The target is a DUF3791 domain-containing protein from Bacteroidales.

Target sequence: MISDLLLWNKIGRIIVLLSEHLNISSERALGIFYESDTCERLHDPETGLYLMGDLYIVNDVIRELQDKMG

Starting antibody Fv, numbered sequentially along each chain: VH: EVQLVQSGAEVKKPGSSVKVSCKASGGSSSIPRISWVRQAPGQGLEWMGGIFTVINITNYAQKFQGRVTITADESTSTAYMELSSLRSEDTAVYYCAREQPSSGGSGLFVDSWGQGTLVTVSS VL: NFMLTQPHSVSESPGKTVTISCTRSSGSISSKLMYWYQQRPGSAPTTVIYRGSKRPSGVPDRFSGSIDSSSNSASLTISGLKTEDEADYYCQSFDGGIFIEVFGGGTKLTVL

All structures and binding outcomes here are computed predictions, not measurements.

Round 1 tries heavy-chain V54Q+S106P. V54 rests against target W8, and S106 against target E35. The pair is predicted to impair binding and is dropped. No reliable model of the complex emerges, but glutamine may be too polar beside the tryptophan, or proline may constrain CDR-H3.

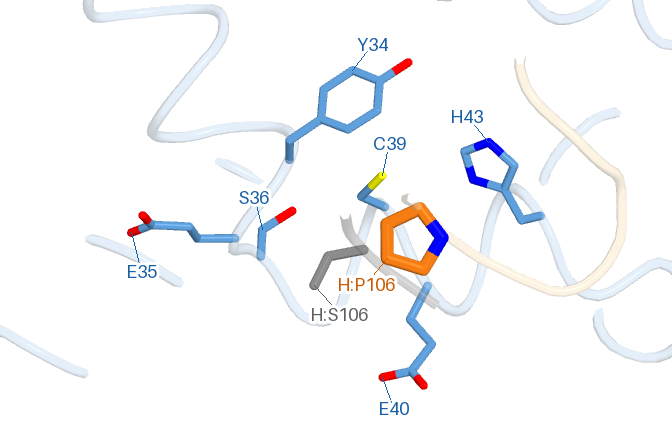
Heavy-chain S106P near target E35, E40 and H43, with the old side chain gray, the new one orange and target residues blue. Here and below, any dashes link polar atoms that lie close in one sampled model; a bond that most other predictions lack is treated as absent in the text.

Round 2 combines heavy-chain I57E+G105Y with light-chain I98F+F99D. I57 contacts target S26 and E27, G105 grazes target E40 and H43, and the light-chain pair covers target E27, L30, G31 and Y34. Binding is predicted to be impaired, so the starting design stays. The variant's placement is uncertain, though the new acidic side chains could be repelled by target E27.

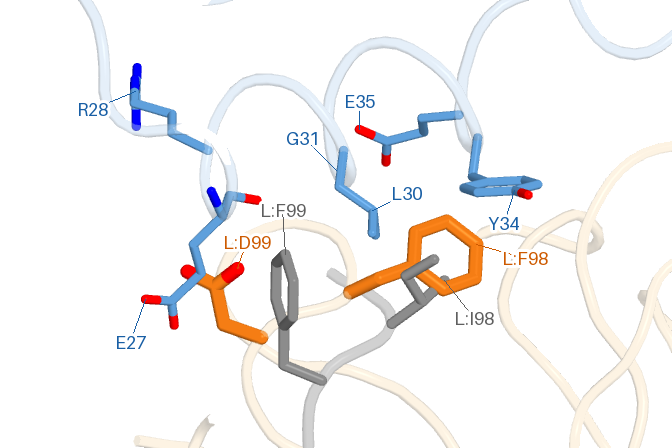
Light-chain I98F+F99D near target E27, L30, G31 and Y34.

Round 3 pairs heavy-chain Q100K with light-chain G97L. Q100 has no lasting target contact, and G97 only brushes target E35. These changes are predicted to improve binding, and both carry forward. K100 forms a salt bridge with target D4, while L97 lightly touches target E27 and R28. The charge pairing is a plausible contributor, but neither change is tested alone.

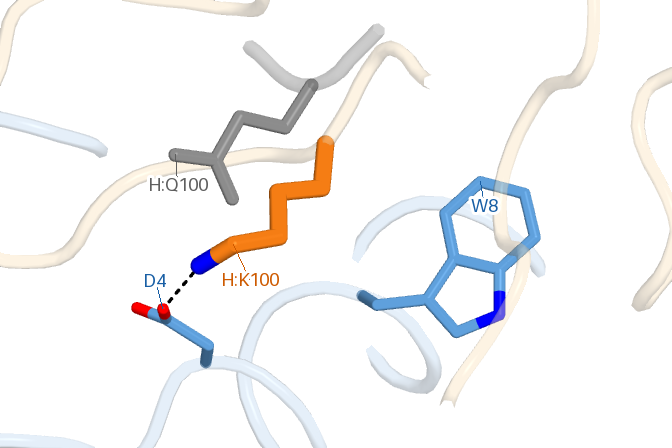
Heavy-chain Q100K beside target D4 and W8.

Round 4 makes heavy-chain T53M+I55T+G107V and light-chain I98Y. I55 lies against target G12 and I15, G107 skims target H43, I98 skims target E27, and T53 has no regular partner. The set is predicted to impair binding greatly relative to the best design so far, and is discarded. Without a dependable structure the cause is unclear, although threonine would offer less hydrophobic surface at heavy-chain position 55.

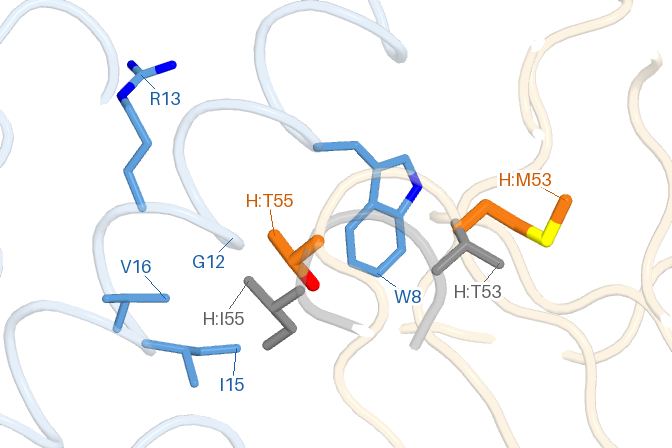
Heavy-chain T53M+I55T near target W8, G12 and I15.

Round 5 changes one CDR-H3 residue, heavy-chain S103L. The serine makes only glancing contact with target M1, I2 and D4. Leucine is predicted to improve binding greatly, and it is kept. It nestles against target M1, I2, H43, P45 and Y50, probably burying a largely hydrophobic patch that serine is too small and polar to cover. Light-chain F99 also gains contact with target E27 and G31.

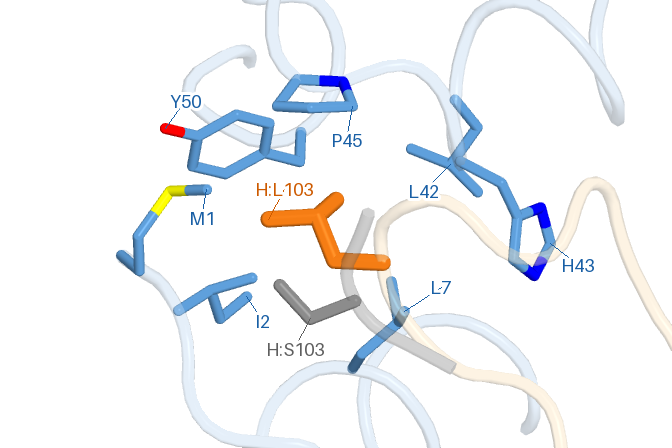
Heavy-chain S103L among target M1, I2, H43, P45 and Y50.

Round 6 applies heavy-chain K100Q+L103S+S106T and light-chain L97G. K100 pairs with target D4, L103 covers the patch around target I2, S106 grazes target C39, E40 and H43, and L97 now leans on target R28. The combination is predicted to impair binding severely and is set aside. The salt bridge and both leucines' packing disappear, as do backbone hydrogen bonds from heavy-chain G104 to target H43 and light-chain G96 to target R28. Undoing the earlier changes likely explains much of this, leaving the effect of S106T unknown.

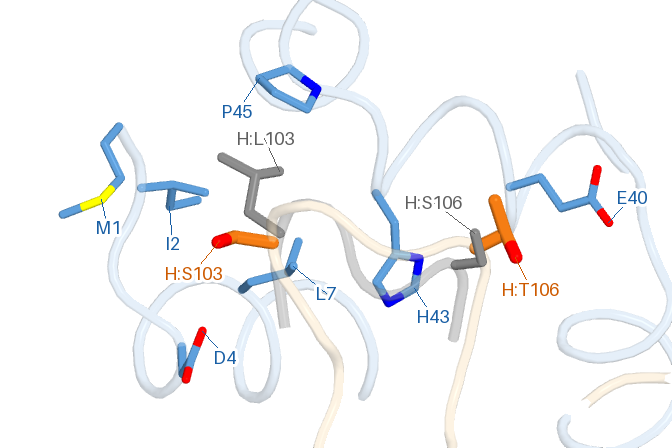
Heavy-chain L103S+S106T near target I2, D4, H43 and P45.

Round 7 tests heavy-chain S102I with light-chain S30N. S102 lightly touches target D4, L7 and H43, and S30 just reaches target E35. Predicted binding is greatly impaired, so both serines stay. The complex cannot be modelled with confidence, and those faint contacts do not explain so large a loss.

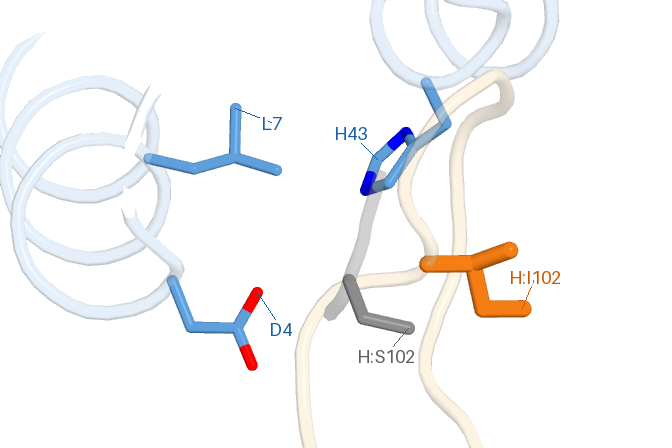
Heavy-chain S102I, overlaid on the earlier design's pose, near target D4, L7 and H43.

Round 8 makes light-chain L33I in CDR-L1, where leucine sits against target Y34 and E35. This is predicted to impair binding sharply, and leucine remains. Isoleucine keeps target E35 but loses Y34, while light-chain F99 loses target E27 and G31. Heavy-chain I57 picks up target E27. Branching closer to the backbone may keep isoleucine from fitting against the tyrosine.

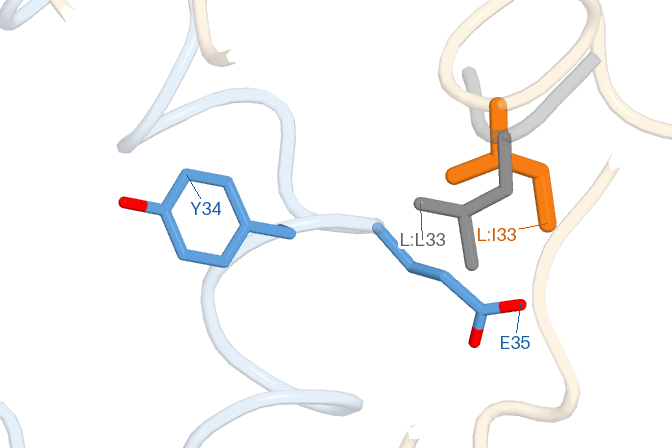
Light-chain L33I beside target Y34 and E35.

Round 9 makes heavy-chain I57L in CDR-H2, where isoleucine currently contacts target S26. The change is predicted to improve binding and joins the best design so far. Leucine reaches both target S26 and E27, although heavy-chain I55 loses target I15. Its shape may suit this helix better, but isoleucine also reaches E27 in some models, so that explanation is tentative.

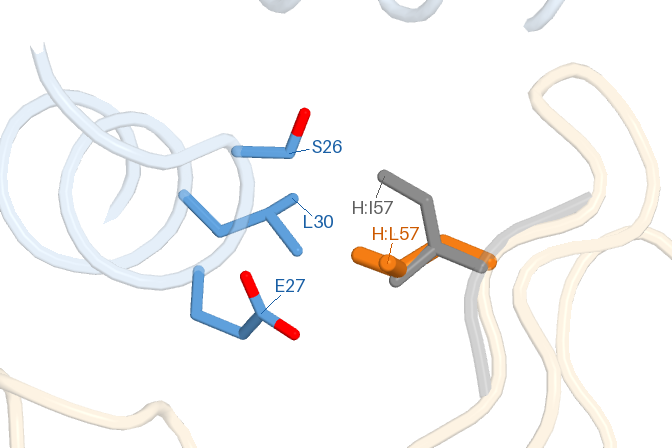
Heavy-chain I57L beside target S26, E27 and L30.

Round 10 combines heavy-chain S102T+L103W with light-chain S30N+L33H. S102 skims target D4, L7 and H43, and L103 occupies its hydrophobic patch. S30 now hydrogen-bonds to target E35, and L33 contacts target Y34 and E35. Together they are predicted to impair binding greatly, and none is kept. Tryptophan retains leucine's partners, but N30 loses the hydrogen bond, and H33 bonds to target E35 while giving up Y34. Light-chain K32 also loses its packing on target E35, S36 and D37. The lost tyrosine contact echoes round 8 and may contribute.

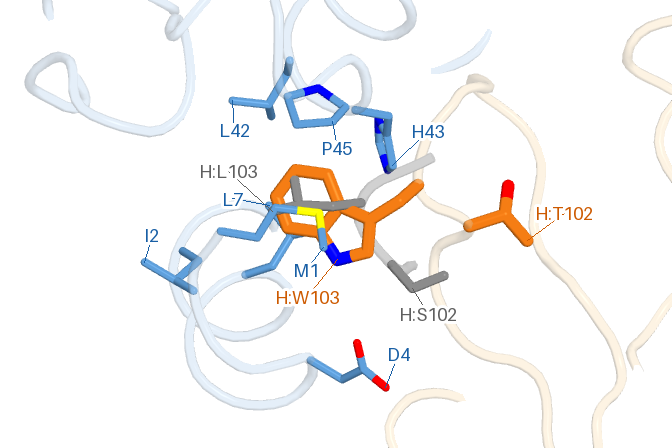
Heavy-chain S102T+L103W near target M1, I2, L7, H43 and P45.

Round 11 tries heavy-chain I55W+L57I with light-chain R51Y+I98R. I55 lies over target G12, L57 meets target S26 and E27, and I98 brushes that glutamate. R51 forms a salt bridge with target E40 and a hydrogen bond to the backbone of target Y34. The set is predicted to impair binding heavily and is rejected. No trustworthy pose results, but removing the arginine's charge or crowding target G12 with tryptophan could each be costly.

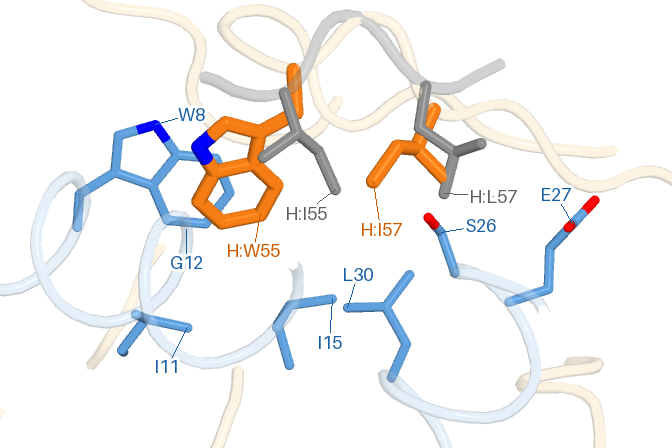
Heavy-chain I55W+L57I near target G12, I15, S26 and E27.

Round 12 introduces heavy-chain L108F, where leucine rests on target Y34. Phenylalanine is predicted to impair binding, so leucine stays. The ring touches target I11, F33 and Y34, and heavy-chain E99 gains a hydrogen bond to that tyrosine. These added contacts do not explain the loss, though the rigid ring may fit with some strain.

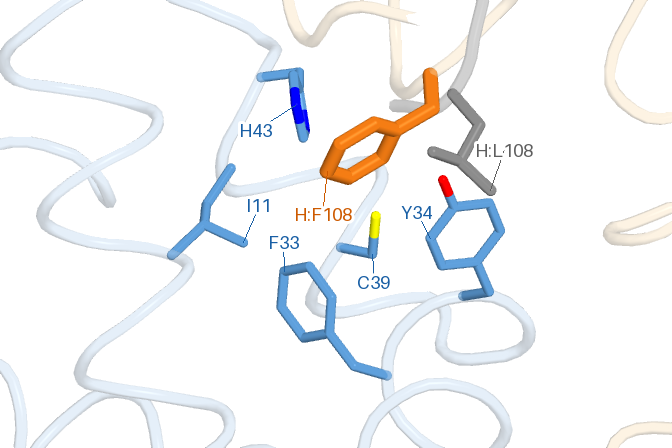
Heavy-chain L108F beside target I11, F33 and Y34.

Round 13 tests heavy-chain I55H, replacing the isoleucine over target G12. It is predicted to impair binding greatly and is dropped. Histidine contacts target V16 instead, while light-chain S30 loses its hydrogen bond to target E35 and light-chain K32 loses target E40. Glycine leaves a shallow hollow on a helix, which probably suits a compact hydrophobic side chain. The threonine and tryptophan variants fit this reading, though both carry other changes.

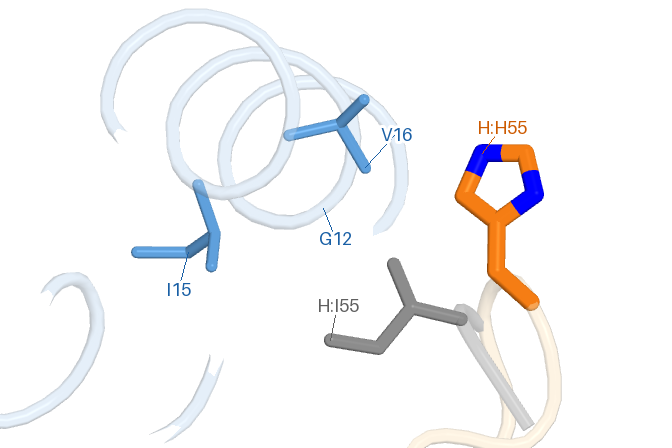
Heavy-chain I55H near target G12, I15 and V16.

Round 14 joins heavy-chain E99G+S106G to light-chain G96A+F99W. E99 has no consistent target contact, and S106 hydrogen-bonds to target E40. The G96 backbone bonds to target R28, and F99 covers target E27, L30, G31 and Y34. This combination is predicted to improve binding, and all four changes carry forward. A96 keeps the backbone bond and adds packing against target G31 and E35, while W99 retains phenylalanine's partners. In the heavy chain, G106 gives up the hydrogen bond, L108 gains target W8 and L103 loses target Y50. Fuller coverage around target G31 may help, but no single change can take the credit.

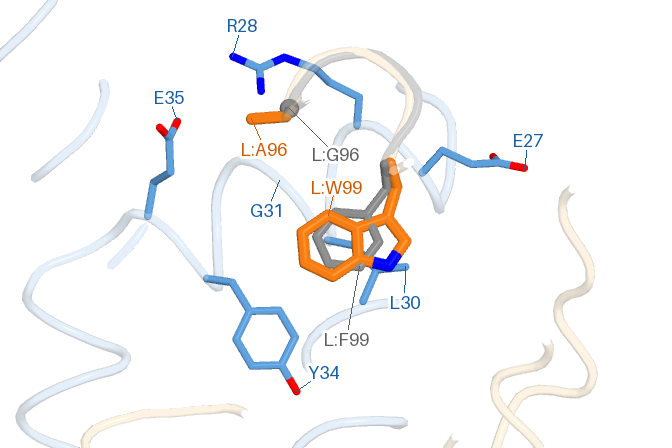
Light-chain G96A+F99W near target R28, L30, G31, Y34 and E35.

Round 15 makes light-chain I98K, where isoleucine only grazes target E27. Predicted binding is essentially unchanged, so the best design so far stands. Lysine also only grazes the glutamate and forms no salt bridge, perhaps because its flexible tip stays in water.

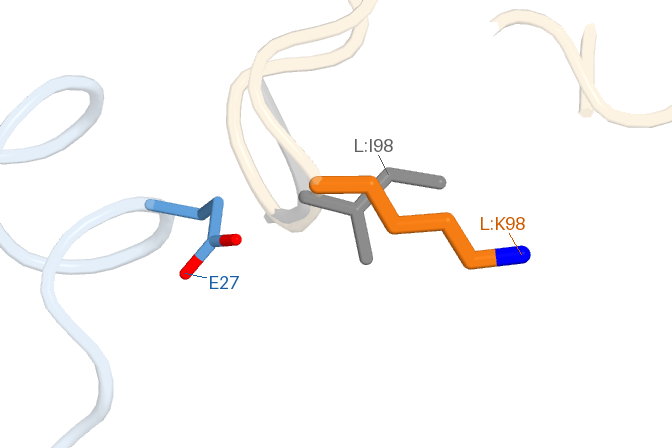
Light-chain I98K beside target E27.

The overall best design comes from round 14. It carries heavy-chain I57L+E99G+Q100K+S103L+S106G and light-chain G96A+G97L+F99W, which together are predicted to improve binding greatly over the start, with a confidently modelled interface.

Final sequence: VH: EVQLVQSGAEVKKPGSSVKVSCKASGGSSSIPRISWVRQAPGQGLEWMGGIFTVINLTNYAQKFQGRVTITADESTSTAYMELSSLRSEDTAVYYCARGKPSLGGGGLFVDSWGQGTLVTVSS VL: NFMLTQPHSVSESPGKTVTISCTRSSGSISSKLMYWYQQRPGSAPTTVIYRGSKRPSGVPDRFSGSIDSSSNSASLTISGLKTEDEADYYCQSFDALIWIEVFGGGTKLTVL

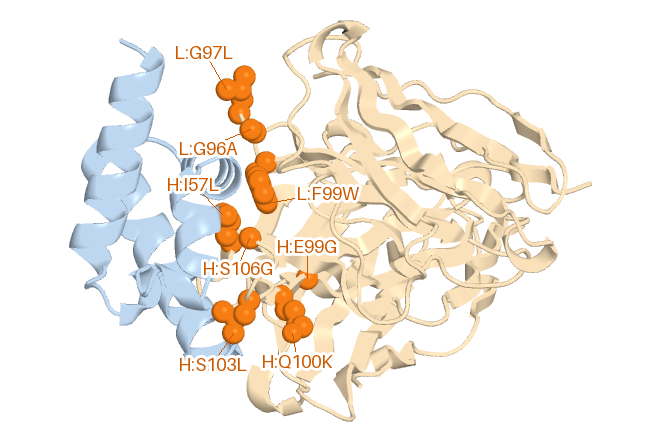
The final complex, with the target pale blue, the binder pale orange and side chains that differ from the start as orange spheres.

Against this target, the predictions favor well-fitted hydrophobic side chains. The clearest gain is heavy-chain L103, on target M1, I2 and L7. Single changes also support heavy-chain I55 over target G12, heavy-chain L57 by target S26 and E27, and both heavy-chain L108 and light-chain L33 on target Y34. In the final model, heavy-chain P32, F52, V54 and P101 help enclose target W8, while the small A96 and aromatic W99 of the light chain cover target G31.

Around that packing, the favored design meets the target's acidic residues with complementary partners: heavy-chain K100 for D4, and light-chain K32, R51 and S30 for D37, E40 and E35 respectively.

The predictions argue against histidine at heavy-chain 55, serine at heavy-chain 103, phenylalanine at heavy-chain 108, isoleucine at light-chain 33 and, less certainly, acidic side chains near target E27. Neither extra contacts nor a nearby opposite charge guarantees better predicted binding.